A nanobody against a Flavobacteriales response regulator

Our target is a response regulator from a Flavobacteriales bacterium, or possibly one domain of it. The site consists of a helix, a neighbouring strand and the loops around them.

The target sequence: MTELIAPPMLDTSPLHVMLVDDEDDYHLITRMMLRKAGFLGRLTVFMDPNEAMDHLKNGQDRPDVLLVDINMPATNGFEFLTECQQQDLITCGSTTVVMCSSSNRPVDMEQASRTGCVQEYIEKPLTAEQFNRIAAGHFQRLHHRVNA

The starting binder, a nanobody of 125 residues: EVQLQASGGGFVQPGGSLRLSCAASGYISSISFVGWFRQAPGKEREFVSAIRGRGRPSTYYADSVKGRFTISRDNSKNTVYLQMNSLRAEDTATYYCAPLNVPGTTDIANEFAYWGQGTQVTVSS

In silico complex, binder last:
Amino acid sequence: MTELIAPPMLDTSPLHVMLVDDEDDYHLITRMMLRKAGFLGRLTVFMDPNEAMDHLKNGQDRPDVLLVDINMPATNGFEFLTECQQQDLITCGSTTVVMCSSSNRPVDMEQASRTGCVQEYIEKPLTAEQFNRIAAGHFQRLHHRVNA
Amino acid sequence: EVQLQASGGGFVQPGGSLRLSCAASGYISSISFVGWFRQAPGKEREFVSAIRGRGRPSTYYADSVKGRFTISRDNSKNTVYLQMNSLRAEDTATYYCAPLNVPGTTDIANEFAYWGQGTQVTVSS
Repeated sequence: MTELIAPPMLDTSPLHVMLVDDEDDYHLITRMMLRKAGFLGRLTVFMDPNEAMDHLKNGQDRPDVLLVDINMPATNGFEFLTECQQQDLITCGSTTVVMCSSSNRPVDMEQASRTGCVQEYIEKPLTAEQFNRIAAGHFQRLHHRVNA
Repeated sequence: EVQLQASGGGFVQPGGSLRLSCAASGYISSISFVGWFRQAPGKEREFVSAIRGRGRPSTYYADSVKGRFTISRDNSKNTVYLQMNSLRAEDTATYYCAPLNVPGTTDIANEFAYWGQGTQVTVSS
């Protein structure tokens, strides 16, 4: 890897980010935000949460960071996460789950908290600064788990 | 798979204009977004602009070019254009166009290696 100029940025090359969001414009915005953040890893994007679930069932390639939109037709973000937990498709200590919304409704924030699996609730659009903080926190949690 | 080829670069004085073309080997409407990127010597390749390939032609711009650059498409010619006005020295770069397919998996670090040759834009007095 070409090293970053000091102060060092996180090495995100091993990081896998998955985005589930029914709006392809937001997929583009997120991709460009990740480039601005200096992200060097993999991004997997689904418009349909059912396709995301099928991907998770079939692979060993589970995400490190899961970005989930709340308001999706047919299966909303909460329903998606509930099904993923019930089917053991994600491991809440190993996957950092971030819920994303176009608004900050207290009811949605409370519902996210009740899942026991959501690390953060973010109003869209997710910024490069927010992403880098989320990624840093993910690596810190992995370090804590290994040493514990 | 649709292949994209950038052209139209050249030398221009500050304040001048150029129009770049991105010609597709197939239908632009089969691509989620067509993006323009640029790379100046010694710098990382950066996003410039994007346009949706199918349906309503939603457009996106980097802050550094907003208001000066205009992206457009002509699906009958399978071509995307980047009109660059009020050019500045910092716009000097090789410009690339590439498909930005969504959904799917992208290895962000290695994506650039597979884009074809770009077109050089040089802005100097």

Numbering runs sequentially along each chain and follows no antibody scheme. The target's helix presents acidic D24 and D25, hydrophobic L28 and M32, and basic R31 and R35. A loop through F39, L40 and G41 then leads into the strand, R42 to V45. All structures and outcomes here are computed, and none has been checked by experiment. Each trial modifies the best design so far, which we call the reference.

We begin in the binder's CDR2 with R52K, where the arginine forms a salt bridge with target D24. The modelled interaction is about as strong as before, so the reference stays. Lysine pairs with both D24 and D25, while binder F37 loses contact with target M32. Either positive side chain seems to suit this acidic patch.

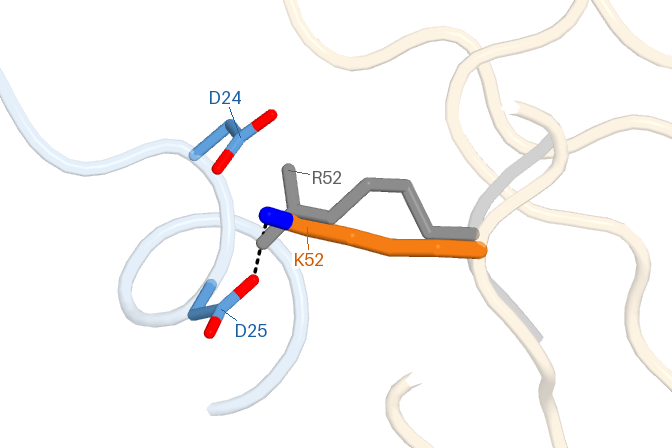
R52K beside target D24 and D25, with the old side chain in gray, the new one in orange and target residues in blue. Each close-up shows one of several predicted models, with close polar atoms joined by dashes; only those that persist from model to model count as bonds in the text.

Trial 2 combines G104L and T105S in CDR3. The glycine's backbone hydrogen-bonds to that of target V45, and the threonine rests against target R42 and hydrogen-bonds to T44. The pair is predicted to destabilize the complex severely, and the binder can no longer be placed reliably. Leucine may crowd the close approach to the strand, though we cannot separate its effect from the serine's.

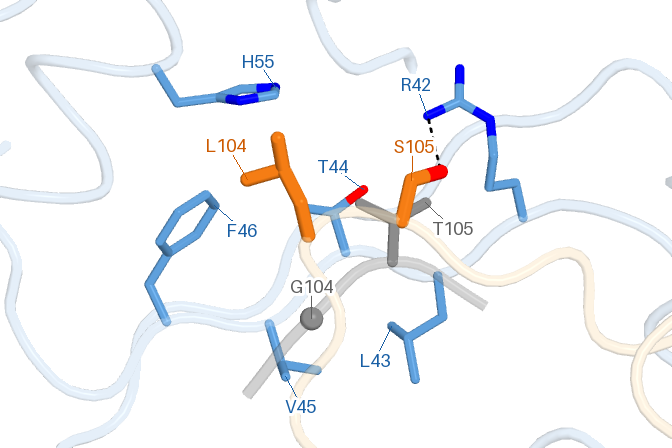
G104L and T105S, with target R42 through F46 and H55.

Next come D107K and E111L, also in CDR3. D107 only grazes target L40, G41 and R42, whereas E111 makes salt bridges with target R31 and R35. This variant is expected to be a far weaker binder, and no dependable pose emerges. Removing acids and adding a lysine plausibly makes the loop a poor electrostatic match for these arginines.

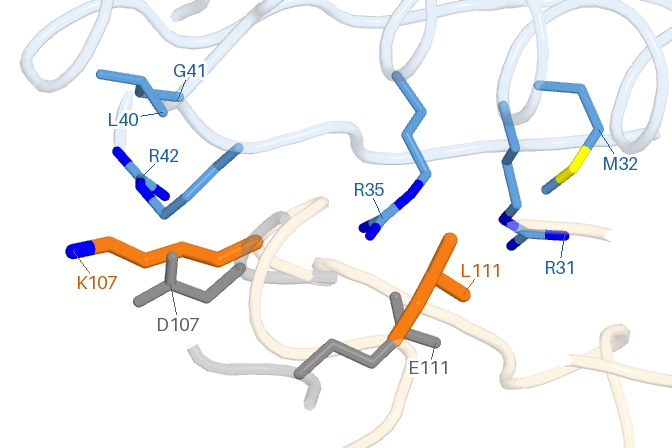
D107K and E111L, with target R31, R35 and L40 through R42.

Trial 4, E111D, shortens that same glutamate bridging target R31 and R35. By the score it is level with the reference, and we keep E111. Aspartate holds only the bridge to R31, and nearby contacts shift, with binder I108 gaining both arginines. Retaining the charge may matter more here than retaining the reach.

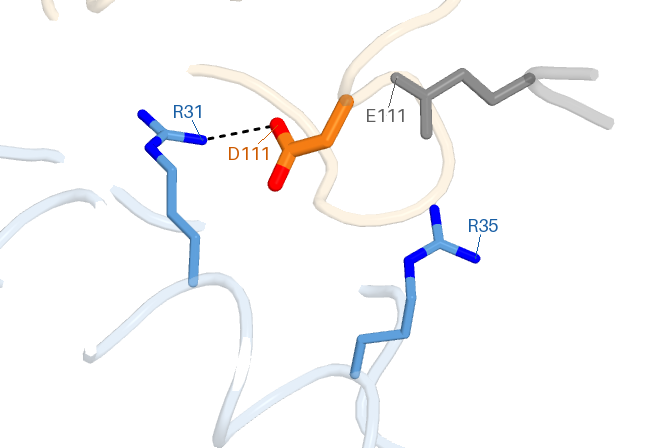
E111D near target R31 and R35, with the old binder laid onto the new pose.

Trial 5 brings P103M and I108Y to CDR3. The proline lies at the fringe of target V45 and F46, while the isoleucine touches target F39 and shares a backbone hydrogen bond with G41. The modelled interaction gets stronger, and this becomes the reference. M103 reaches target M47. Y108 keeps the G41 bond, spreads across target L34, R35, F39, L40 and L43, and hydrogen-bonds to the backbone of R31. A ring tipped with a hydroxyl looks well suited to this largely hydrophobic space between helix and strand, although either substitution could supply the gain.

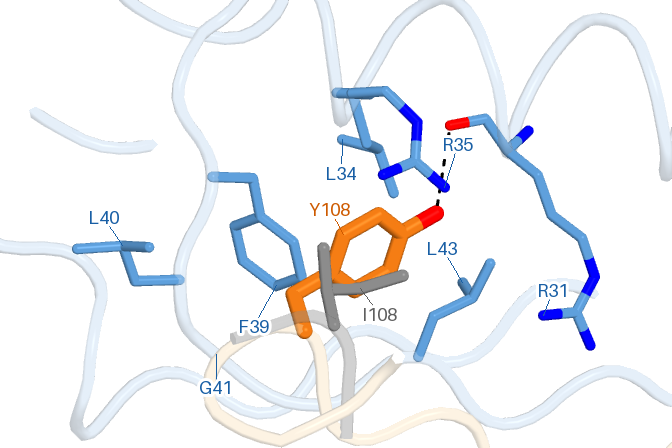
I108Y among target R31, L34, R35, F39, L40, G41 and L43.

Now consider V102T and A109R. In CDR3, the valine lies against target H27 and L28, with a backbone hydrogen bond to R31, and the alanine hardly reaches target L40 and G41. The design is predicted to bind more tightly, so both substitutions carry forward. Threonine preserves the valine's contacts, and arginine now lies along L40. That added packing may help, as may a more polar residue beside H27, but neither is tested alone.

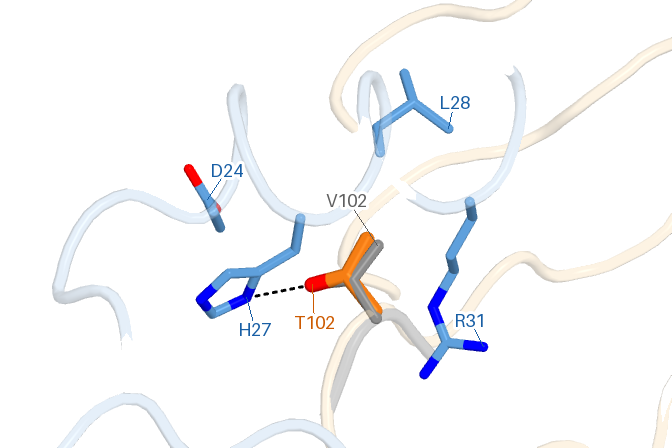
V102T with target D24, H27, L28 and R31.

Trial 7 is R56K, at a CDR2 arginine that just brushes target D25. Predicted binding is essentially unchanged, and the reference keeps R56. The lysine finds no lasting partner, which suggests a peripheral position.

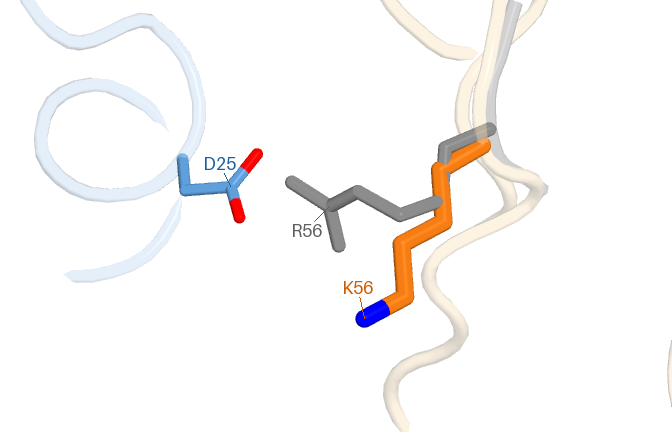
R56K and target D25.

In trial 8 we have G104Y and Y108G. The glycine makes backbone hydrogen bonds to target R31 and V45, and the tyrosine fills the space lined by target L34, R35, F39, L40 and L43. The result is far inferior by the score, with no convincing bound arrangement. Emptying that space and adding bulk against the strand could each be responsible.

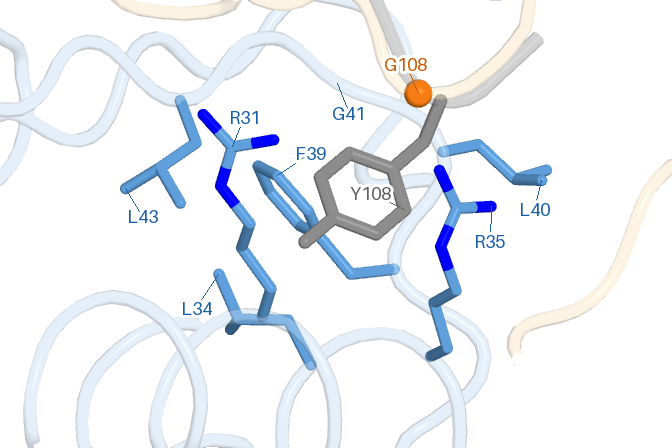
Y108G with target R31, L34, R35, F39, L40, G41 and L43.

Trial 9 makes a single CDR2 substitution, A50L, where alanine scarcely meets target L28. The modelled interaction gets much weaker. Leucine does pack against L28, so the contacts alone do not explain the loss. Perhaps the larger side chain keeps the helix from settling against the surrounding binder residues.

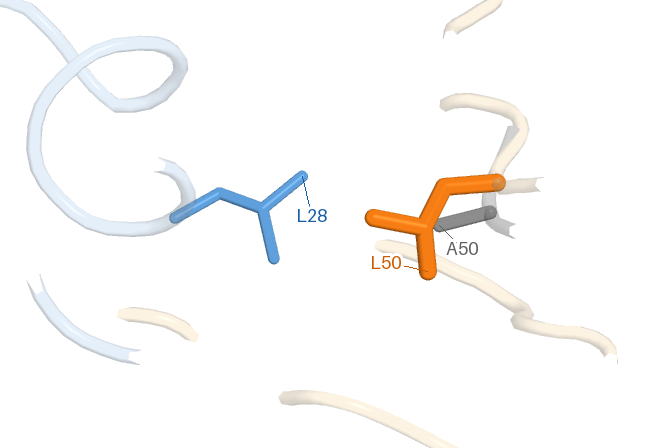
A50L beside target L28.

Back in CDR3, trial 10 pairs T102G with T105S. T102 contacts target H27 and L28 and has a backbone bond to R31, while T105 touches target R42 and hydrogen-bonds to T44. This design is predicted to bind more weakly. Glycine gives up the helix contacts, and serine only skims the strand despite keeping a hydroxyl. The branched threonines probably provide both packing and a steadier loop.

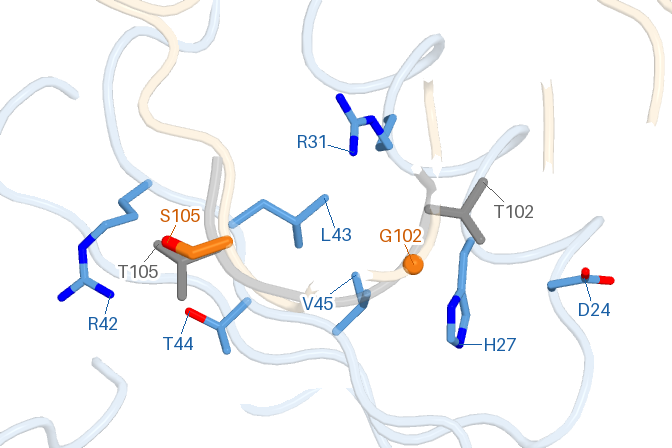
T102G and T105S, with target D24, H27, R31 and R42 through V45.

Trial 11, T102I with T105K, replaces the same threonines, one against the target's helix and the other against its strand. A much weaker binder is expected. Isoleucine contacts target D24, H27 and R31, and lysine touches target T44 and forms a salt bridge with target D61. However, the hydrogen bond to T44 disappears, as does the packing of binder R109 on target L40. The new contacts apparently do not make up for those lost.

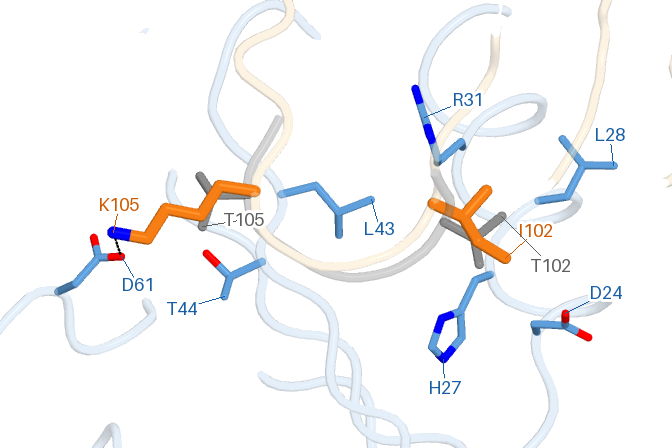
T102I and T105K, with target residues including D24, H27, R31, T44 and D61.

Trial 12 tries T102L and T105L, again where the threonines meet target H27, L28, R42 and T44. These are predicted to destabilize the complex greatly, leaving no trustworthy pose. Leucine has no hydroxyl and branches farther from the backbone, so it may fit poorly at either position.

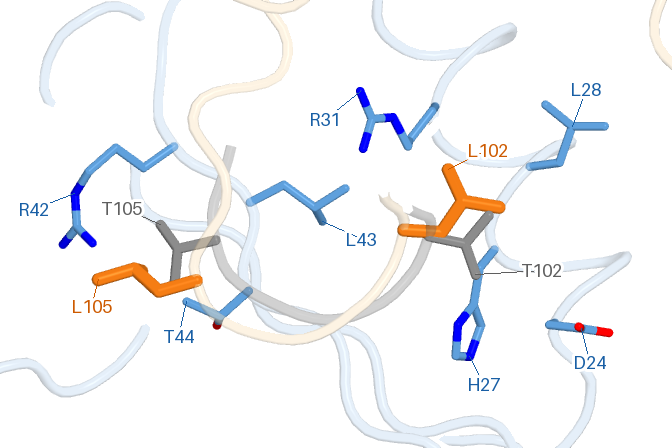
T102L and T105L, with target D24, H27, L28, R31 and R42 through T44.

Trial 13 joins F33R in CDR1 to S58L in CDR2. The phenylalanine lies against target D24 and L28, and the serine is marginally in touch with target D25. By the score, the variant is far inferior to the reference. Yet arginine keeps those packing partners and adds salt bridges to D24 and D25, while L58 remains marginal. The contacts offer no clear explanation, though placing a charge against hydrophobic L28 may be costly.

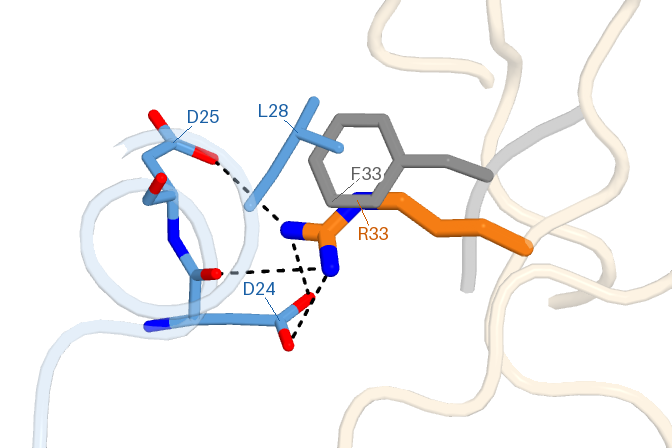
F33R with target D24, D25 and L28.

With F33G and A50V, trial 14 changes the ring that covers target D24 and L28, along with the alanine at the edge of L28. The nanobody is predicted to bind far more weakly, and its position on the target becomes uncertain. Losing the ring's surface is one likely cause. Extra bulk at position 50 is another, in keeping with A50L.

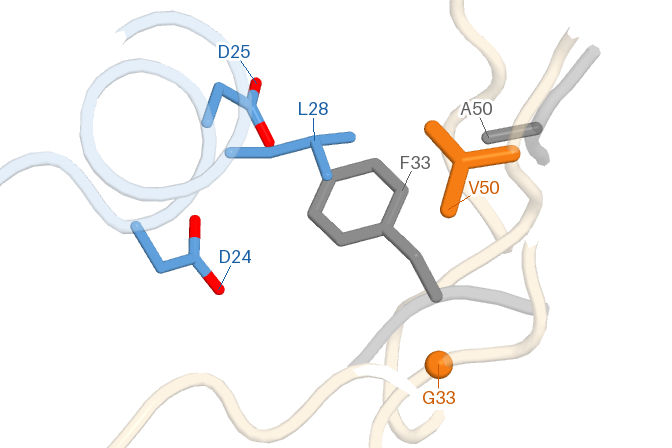
F33G and A50V, with target D24, D25 and L28.

Trial 15 is T106I in CDR3. This threonine hydrogen-bonds to target R31, and its backbone pairs with that of target L43. The substitution is predicted to stabilize the complex and enters the reference. Isoleucine retains the backbone pairing and packs against R31, while binder L100 takes over from T102 in contacting target L28. Arginine has a hydrocarbon stem beneath its charged tip, and nonpolar contact there may be worth more than the former hydrogen bond.

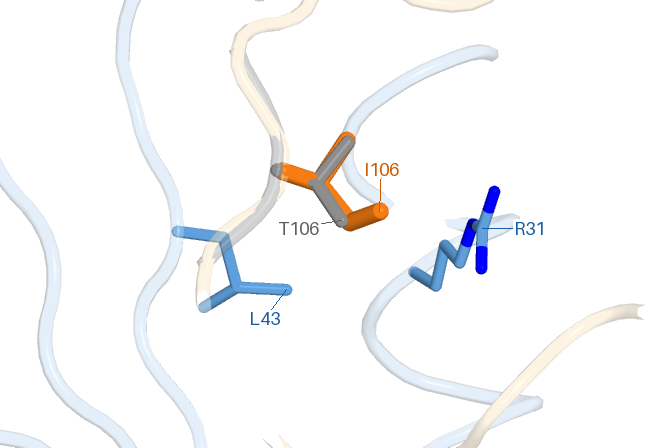
T106I with target R31 and L43.

That gives us the best design overall, carrying V102T, P103M, T106I, I108Y and A109R, all in CDR3. It is far superior to the start by the score, and its interface is predicted with confidence.

Its sequence: EVQLQASGGGFVQPGGSLRLSCAASGYISSISFVGWFRQAPGKEREFVSAIRGRGRPSTYYADSVKGRFTISRDNSKNTVYLQMNSLRAEDTATYYCAPLNTMGTIDYRNEFAYWGQGTQVTVSS

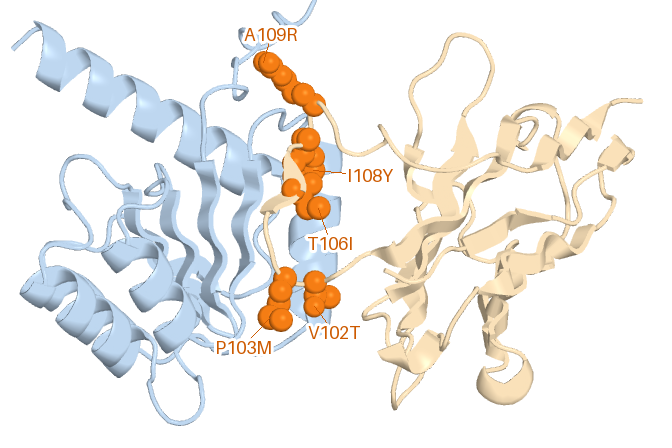
The whole final complex, with the target in pale blue, the binder in pale orange and side chains that differ from the start as orange spheres.

So what does this target want? The predictions favor a CDR3 whose backbone pairs with target V45, L43 and G41 through binder positions 104, 106 and 108. Along that stretch they favor glycine at 104, threonine at 105, hydrophobic isoleucine at 106 and tyrosine at 108, flanked by T102 on the helix, M103 on target M47 and R109 on target L40. Of these preferences, only the one at 106 rests on an isolated substitution.

Along the helix, the favored binder places a positive residue at 52 opposite target D24 and D25, and an acid at 111 opposite target R31 and R35. Between those charges, its aromatic F33, Y60, F37 and F47 cover the surface around target L28 and M32, and position 50 stays small. The predictions argue against bulk at 50 and, on the evidence of paired substitutions, against bulk at 104, replacing both threonines at 102 and 105, removing the rings at 33 or 108, and stripping CDR3 of its acids. An added salt bridge or hydrophobic contact is not enough in these models if it comes at the expense of the existing fit.